The target is a plasmid stabilization protein from unclassified Elusimicrobiota, possibly a single domain of it.

Target sequence: MPSRGLFFSPRSRRDLKALSRRDQEAILSDIESLASGAGLPAPPKVRKLKNVPNLHRLRTGDYRTIFRLTPGGIFILRVVPRKEFERALSRLWT

Starting nanobody, numbered sequentially along the chain: QVQLVESGGGLVQVGGSLRLSCVVSGSVFNIHLMGWYRQAPGKRREMVADIFDDGLPDYAGSVKGRFTISRDNAKKTSYLQMNNVKPEDTGVYYCRLFSSGSYWGQGTQVTVSS

In silico complex, binder last:
Amino acid sequence: MPSRGLFFSPRSRRDLKALSRRDQEAILSDIESLASGAGLPAPPKVRKLKNVPNLHRLRTGDYRTIFRLTPGGIFILRVVPRKEFERALSRLWT
Amino acid sequence: QVQLVESGGGLVQVGGSLRLSCVVSGSVFNIHLMGWYRQAPGKRREMVADIFDDGLPDYAGSVKGRFTISRDNAKKTSYLQMNNVKPEDTGVYYCRLFSSGSYWGQGTQVTVSS
Repeated sequence: MPSRGLFFSPRSRRDLKALSRRDQEAILSDIESLASGAGLPAPPKVRKLKNVPNLHRLRTGDYRTIFRLTPGGIFILRVVPRKEFERALSRLWT
Repeated sequence: QVQLVESGGGLVQVGGSLRLSCVVSGSVFNIHLMGWYRQAPGKRREMVADIFDDGLPDYAGSVKGRFTISRDNAKKTSYLQMNNVKPEDTGVYYCRLFSSGSYWGQGTQVTVSS
């Protein structure tokens, strides 16, 4: 049952396509679960980010998906390796 | 209800060409990704090609240079142009879309014969 819109930024599309097929599928499966409308998974799977309005991070193995939750839906901003997360996050503020 | 209808499958000779089409019917919110997968008897379903709504395609190594994926966003349709087909291309080809989740077609048979 669809309950939330889903949107991918141009950068997040490129992020996904740079990953192995297996990792892409795992991340898309987790994103599908986000969009199901059953509420956000609890930590550590999904965490709301401090000091940034309406930003969350989804954990899929060694990857982090940065997304915005709005009344209009879920906006996927970035998909990055764990070690690149802080750098990717800092760039979204500019 | 969302339905994906594949067409264009059939028998094709080695070295020949075939064009598959997938038309999406029903109400679907933003089709982000459309793709084609295939499954040969006794093997796992594998990705063949996919394409984001901005037209950026990707291909399995085994088909790169021979197959071309495209999509028509206005018609909610994707196409797989299969050129220079080989016996290993034989299988059932499934259309997939990703919006808020994944939807799959019922599949169309492609058989490559010499």

All structures and binding effects described here were computed, and none was measured in an experiment.

Round 1 combined D50G in CDR2 with F98L in CDR3, and predicted affinity decreased. In the starting nanobody, Asp50 formed salt bridges with the target's Lys17 and Arg21, while Phe98 lay against its Leu6, Phe8, Leu28 and Glu32. The variant could not be placed reliably on the target. Losing either the charge or the aromatic ring might have been responsible, and the starting design remained the parent, the sequence on which further mutations were made.

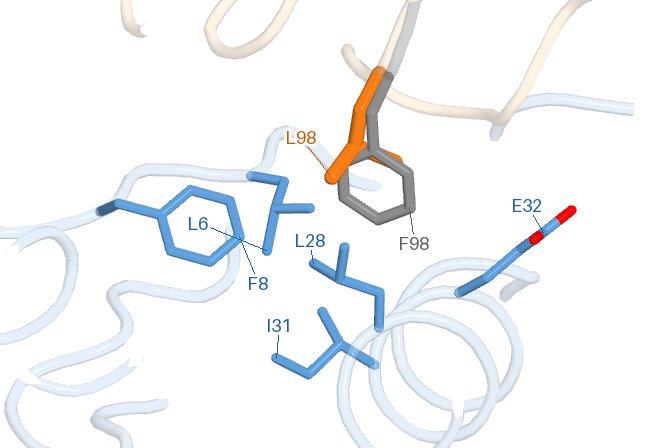
F98L overlaid on the earlier pose near the target's Leu6, Phe8, Leu28 and Glu32, with the old side chain in gray, the new one in orange and target residues in blue. The close-ups each come from a single predicted structure, whose polar contacts are dashed; a bond that most other predictions lack is treated as absent in the text.

In round 2, I31L in CDR1 and F52W in CDR2 increased predicted affinity. Binder position 31 made no lasting contact with either side chain. Phe52 had rested on the target's Arg13 and Lys17, and the larger tryptophan also reached Phe8 and Leu16. That added hydrophobic contact is the likelier explanation, although the mutations were not tested separately. Binder Phe29 lost touch with target Gly5, and Asp50 lost its salt bridge to Lys17. This variant became the parent.

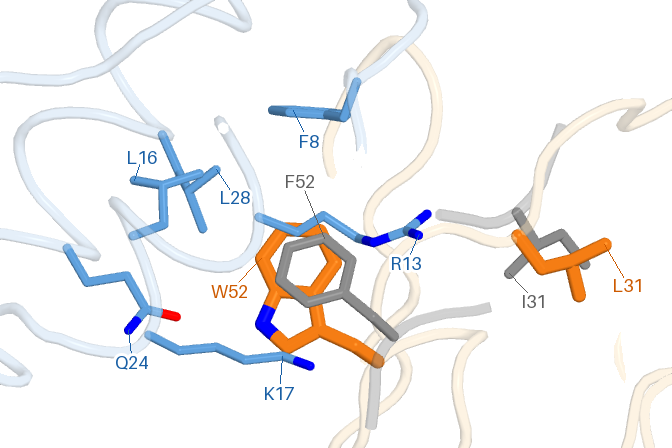
F52W and I31L, shown with the target's Phe8, Arg13, Leu16 and Lys17.

Round 3 tried D53E and S100H, which left computed binding about the same. Binder Asp53 had paired with target Arg13, but the longer glutamate found no steady partner. In CDR3, Ser100 had only grazed the target, whereas histidine contacted its Pro2 and Ala35 and hydrogen-bonded to the Arg4 backbone. Binder Phe29 also settled against Gly5 and Phe7. Gains and losses may have cancelled, and neither mutation was kept.

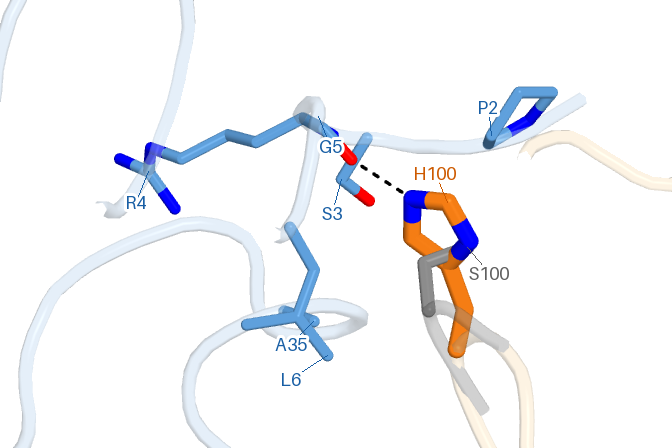
S100H beside the target's Pro2, Arg4 and Ala35.

With S102T alone in round 4, computed binding went up. Ser102 in CDR3 had hydrogen-bonded through its backbone to the target's helical Glu32. Threonine preserved that bond and added another to the same glutamate, perhaps because its branched side chain held the hydroxyl in a better orientation. In CDR1, Asn30 also gained a hydrogen bond to the backbone of target Leu6. Thr102 was carried forward.

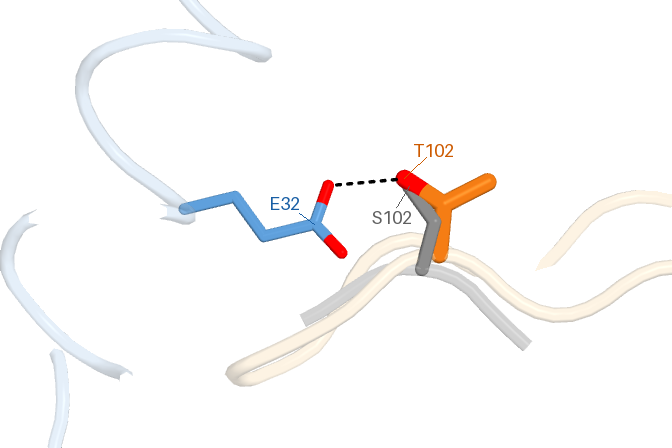
S102T next to the target's Glu32.

Round 5 paired H32F with the reversion W52F, and predicted affinity decreased. His32 in CDR1 had hydrogen-bonded to the backbone of Leu6, in a target strand, and packed against Leu6 and Phe8. Phenylalanine touched Phe8 and Arg13, but its side chain has no polar group and the hydrogen bond vanished. Meanwhile, the smaller ring at binder position 52 no longer reached Phe8 or Leu16. Both losses plausibly contributed, and the parent was retained.

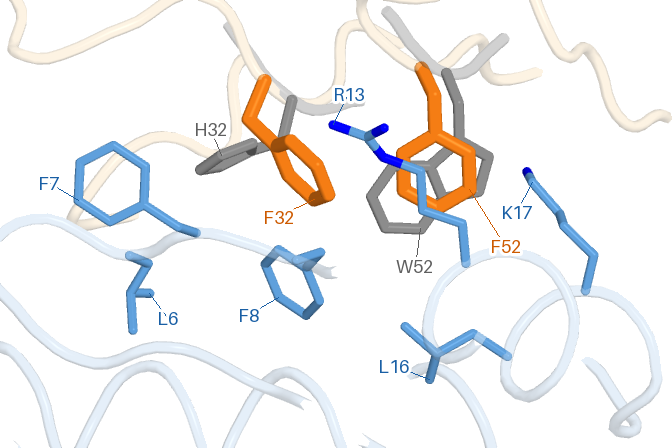
W52F and H32F among the target's Leu6, Phe8, Arg13, Leu16 and Lys17.

D53T and R96I, in round 6, sent computed binding sharply down. In the parent, Asp53 formed a salt bridge with target Arg13, and Arg96 in CDR3 formed one with target Glu25. Both replacements were uncharged, and no dependable model of the complex emerged. Since the Asp53 bridge had been lost without a net penalty in round 3, Arg96 is the stronger suspect, though it was never changed alone. The pair was discarded.

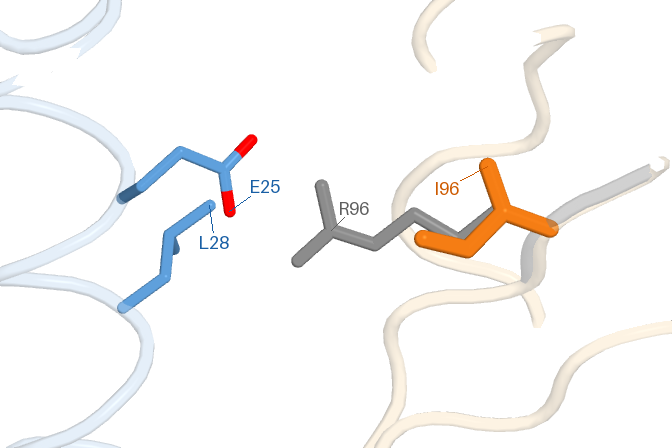
R96I superimposed on the earlier pose, near the target's Glu25 and Leu28.

Round 7 introduced D53L and L56F in CDR2, and predicted affinity again decreased. Leu53 made no steady contact where aspartate had paired with target Arg13. Phe56 leaned on target Lys17, which leucine had merely brushed, while binder Asn30 lost its hydrogen bond to the Leu6 backbone. The added packing apparently did not make up for the missing polar interactions, so the parent stayed.

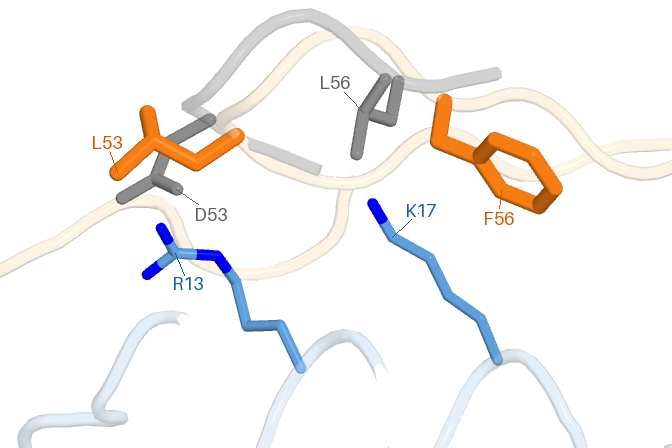
L56F and D53L with the target's Arg13 and Lys17.

For round 8, the mutations were P57R and Y59I, and computed binding was essentially unchanged. Neither CDR2 position held a steady contact with the target before or after, which may explain why such different side chains were tolerated. Neighboring Leu56 picked up contacts with the target's Arg13 and Arg14, to no clear benefit. The mutations were not adopted.

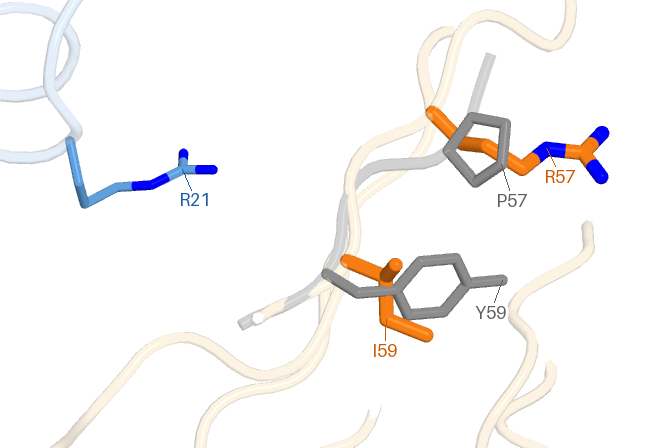
P57R and Y59I, with the target's Arg21 drawn.

P57N and G101P followed in round 9, with little effect on predicted affinity. Binder Asn57 gained a hydrogen bond to target Lys17, though through its backbone rather than its new side chain. In CDR3, Pro101 only skimmed target Glu32, just as glycine had. Binder Leu56 gained contact with Arg13 while Trp52 lost contact with Lys17. These shifts seem to have balanced out, and the parent was unchanged.

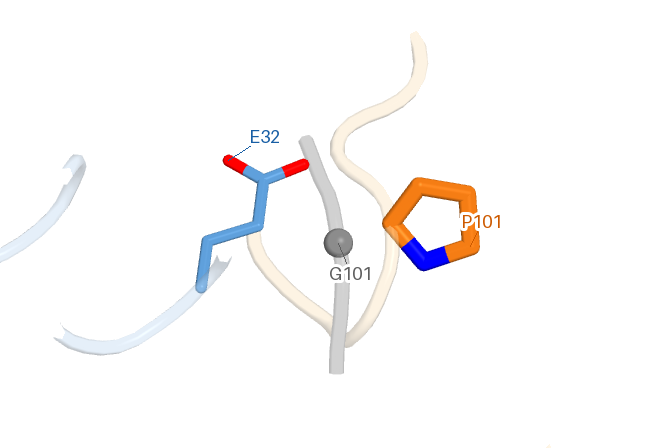
G101P near the target's Glu32.

Round 10 tested F29Y with Y59R, and computed binding held level. Phe29 in CDR1 had lain against the target's Gly5 and Phe7, but tyrosine made no persistent contact, and binder position 59 again had no partner. The Phe29 contacts had already come and gone between designs, suggesting that they were peripheral. Neither mutation was retained.

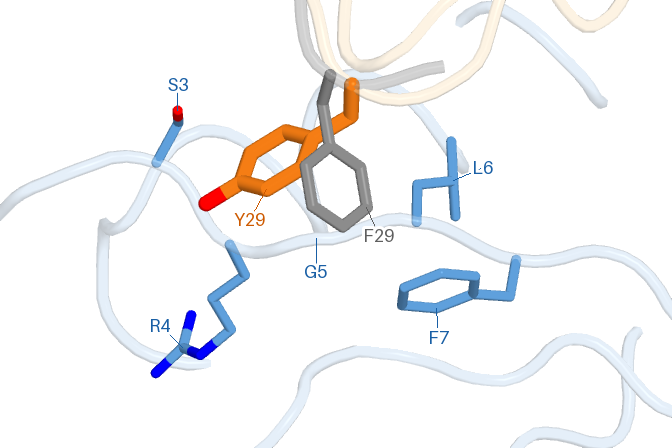
F29Y alongside the target's Ser3 to Phe7 segment.

When L33I and F98M were combined in round 11, predicted affinity decreased steeply. Binder position 33 had only marginal contact with target Leu28 either way. Met98 still reached the target's Phe8 and Leu28 but lost Leu6. Elsewhere, binder Asn30 traded its Leu6 hydrogen bond for contact with Phe7, Trp52 lost Phe8, and Asp54 lost its salt bridge to Arg13. A flexible methionine may have supported the interface less well than a flat ring, although the branched Ile33 could also have disturbed CDR1. The variant was set aside.

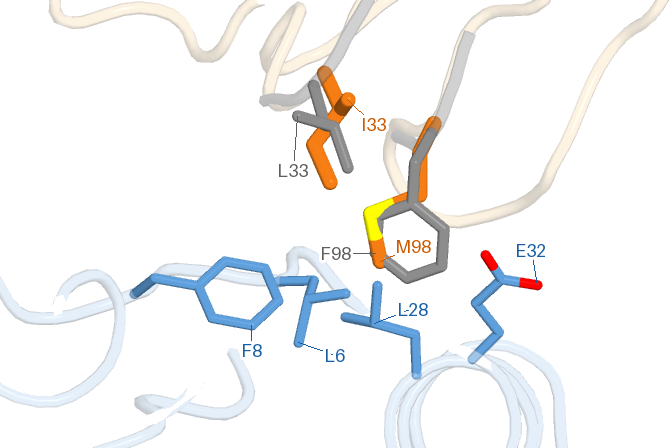
F98M and L33I with the target's Leu6, Phe8, Leu28 and Glu32.

Round 12 made N30R and H32I in CDR1, and computed binding went far down. The parent's Asn30 and His32 both hydrogen-bonded to the backbone of target Leu6, with His32 also packing against Leu6 and Phe8. The variant had no trustworthy bound pose to inspect. Isoleucine's side chain cannot hydrogen-bond and arginine is much longer than asparagine, so the loop may no longer have fitted the strand. The parent was kept.

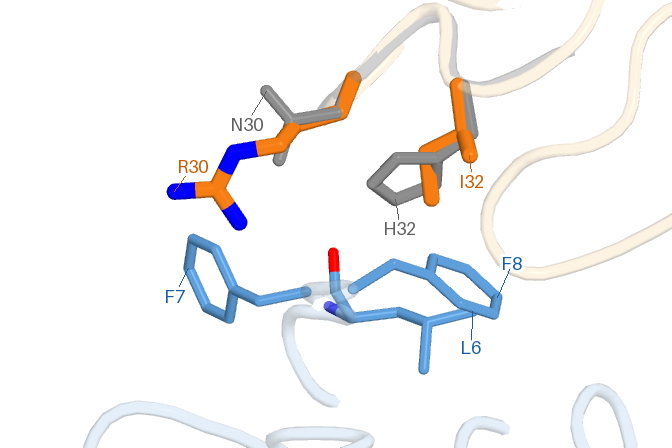
H32I and N30R laid over the earlier pose, beside the target's Leu6, Phe7 and Phe8.

The single mutation D54N in round 13 decreased predicted affinity. Asp54 in CDR2 had formed a salt bridge with target Arg13, whereas asparagine hardly reached it. Because these side chains are nearly the same size and shape, the comparison points to the negative charge as the useful feature. Asp54 stayed in place.

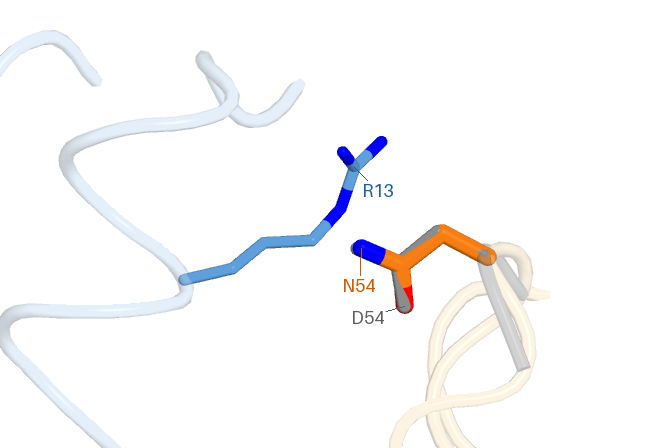
D54N next to the target's Arg13.

Round 14 brought together H32N and G101R, and predicted affinity increased markedly. Binder Asn32 kept the hydrogen bond to the target's Leu6 backbone and the contact with Phe8, while giving up packing against Leu6. Unlike the phenylalanine and isoleucine tried earlier, it offered a compact polar side chain to the strand. Arg101 rested against target Glu32, which glycine had scarcely touched. Their opposite charges may have helped, though no salt bridge was seen.

Binder Asn30 also gained contact with Phe7, and the Pro57 backbone hydrogen-bonded to Lys17 as Trp52 lost contact with that lysine. The improvement could not be assigned to either mutation alone, and both entered the new parent.

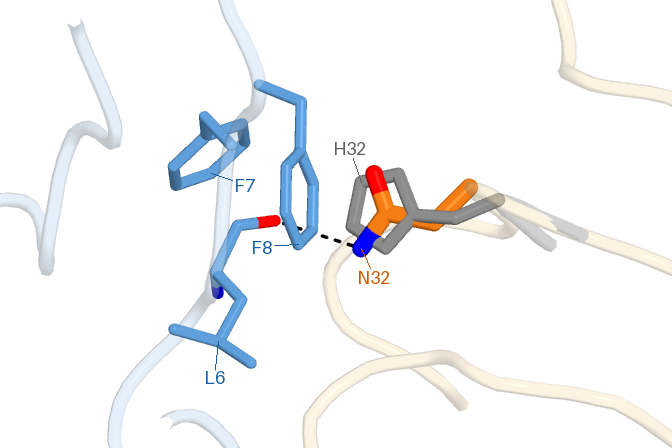
H32N against the target's Leu6, Phe7 and Phe8.

With D54F and P57V in round 15, computed binding went down. Phe54 still packed against target Arg13 but could not reproduce the aspartate's salt bridge. Val57 preserved the backbone hydrogen bond to target Lys17, and binder Ser100 and Arg101 gained contacts with Pro2. Taken with D54N, this suggests that packing was a poor substitute for charge at position 54. Neither mutation was carried forward.

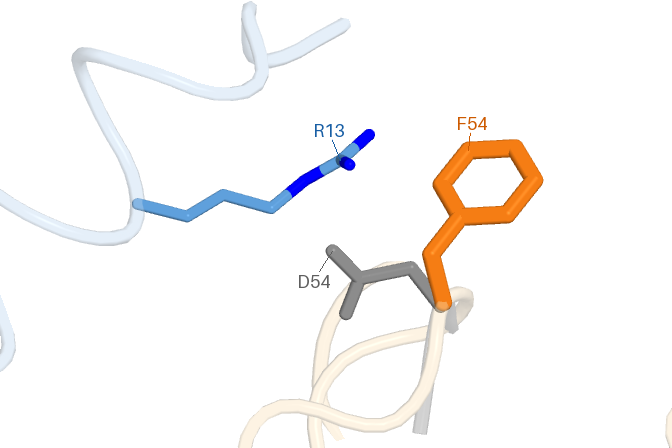
D54F beside the target's Arg13.

Round 16 tested L56A by itself, and predicted affinity stayed about where it was. Alanine still touched target Lys17, as leucine had, and binder Trp52 regained contact with the same residue. A bulky side chain therefore appeared unnecessary at this CDR2 position. With nothing gained, the parent kept Leu56.

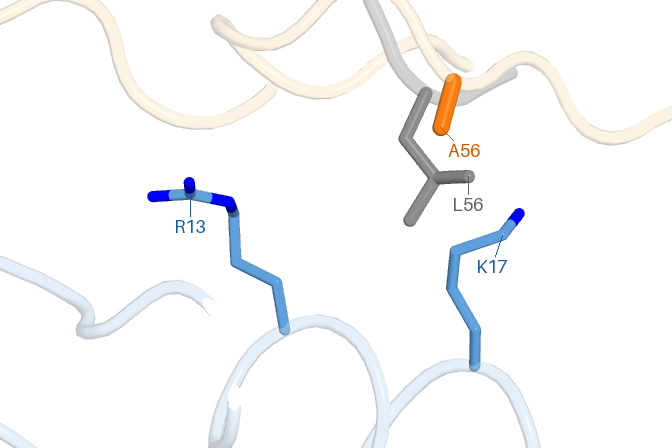
L56A near the target's Arg13 and Lys17.

W52V and R101P, in round 17, produced a large decrease in predicted affinity. The parent's Trp52 covered the target's Phe8, Arg13 and Leu16, and its Arg101 lay against Glu32. The variant's position on the target was too uncertain to assign contacts. Valine is probably too small to span the tryptophan's site. Proline at 101 had been tolerated in round 9, but here it displaced an arginine that might have been contributing, so both mutations remain suspects. The pair was dropped.

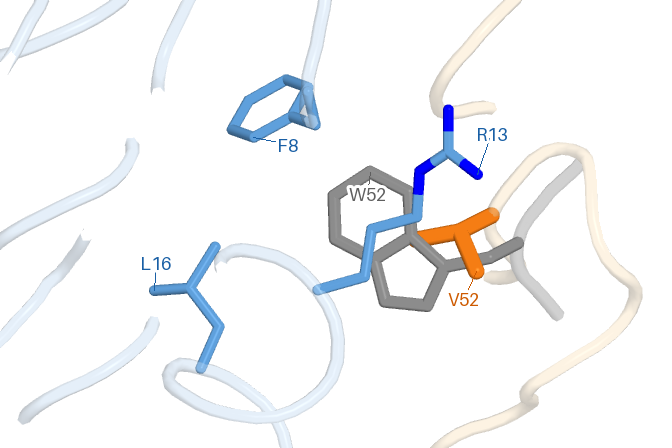
W52V with the target's Phe8, Arg13 and Leu16.

In round 18, S100G alone made computed binding go down. In this parent, Ser100 hydrogen-bonded to the backbone of Arg4, in a target loop. Glycine lost that bond and made only glancing contact with the target's Leu6, Glu32 and Ala35. Removing the hydroxyl is the simplest explanation, and glycine may also have loosened CDR3. Serine was retained.

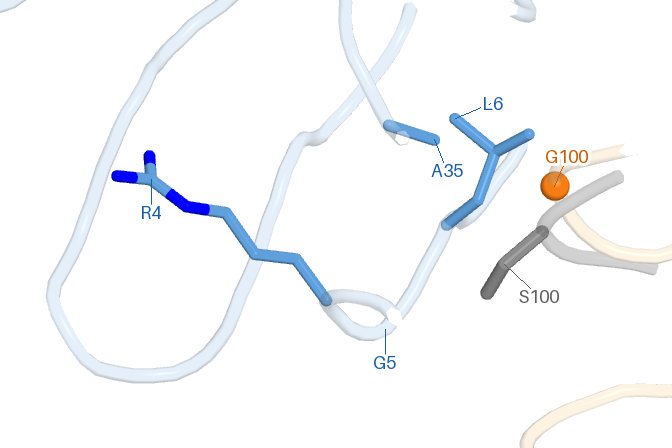
S100G among the target's Arg4, Leu6 and Ala35.

Round 19 combined D58Y with F98Y, and computed binding showed no clear change. In CDR2, Tyr58 packed against target Arg21 in place of the aspartate's salt bridge. Tyr98 kept the phenylalanine's contacts with the target's Leu6, Phe8, Leu28 and Glu32, and added hydrogen bonds to the backbones of Leu28 and Glu32. These may have offset the lost charge pair, or both mutations may have been close to neutral. The parent stood.

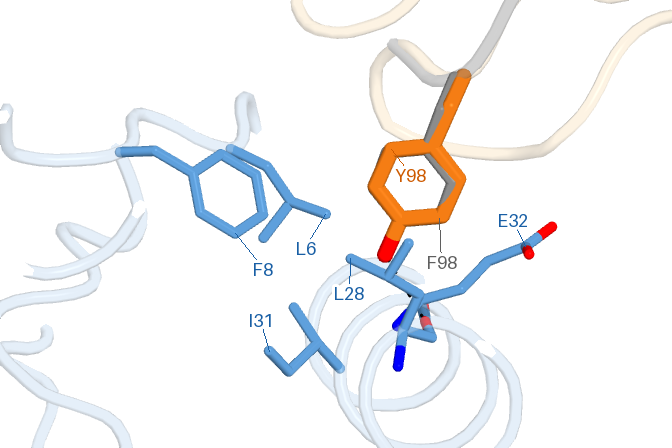
F98Y surrounded by the target's Leu6, Phe8, Leu28 and Glu32.

The best design overall was the one from round 14, carrying I31L, H32N, F52W, G101R and S102T. Its interface was modelled with confidence, and its predicted affinity was far higher than that of the starting nanobody.

Its sequence: QVQLVESGGGLVQVGGSLRLSCVVSGSVFNLNLMGWYRQAPGKRREMVADIWDDGLPDYAGSVKGRFTISRDNAKKTSYLQMNNVKPEDTGVYYCRLFSSRTYWGQGTQVTVSS

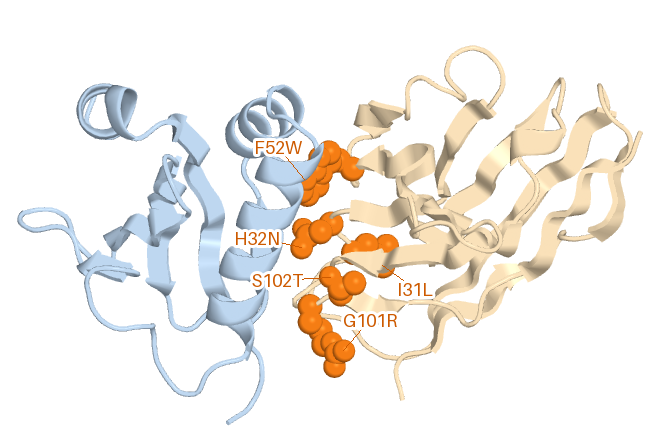
The whole final complex, with the target in pale blue, the binder in pale orange and the side chains that differ from the start as orange spheres.

Against this target, the predictions favored large aromatic side chains on either side of its Phe8. These were tryptophan at binder position 52, extending to Arg13 and Leu16, and phenylalanine or tyrosine at 98, extending to Leu6 and Leu28. Every variant with a smaller or non-aromatic replacement at these positions fared worse, although each carried a second mutation.

They also favored polar groups facing the target's exposed backbone, with asparagine at binder position 32 for Leu6 and serine at 100 for Arg4. Beside target Glu32, threonine was preferred to serine at 102, and arginine at 101 shared in the largest gain. Complementary charges completed the interface, most clearly binder Asp54 opposite Arg13. Arg96 opposite Glu25 and Asp50 opposite Arg21 also looked worth preserving, on less direct evidence. The framework contacts, Tyr37 with target Glu25 and Met47 with target Arg21, were present at the start and the end but went untested.

Binder positions 29, 56, 57 and 59 appeared comparatively tolerant. What the predictions disfavored was neutralizing position 54, removing the side chain at 100 and, judging from paired mutations, placing a purely hydrophobic residue at 32 or giving up the aromatic rings at 52 and 98.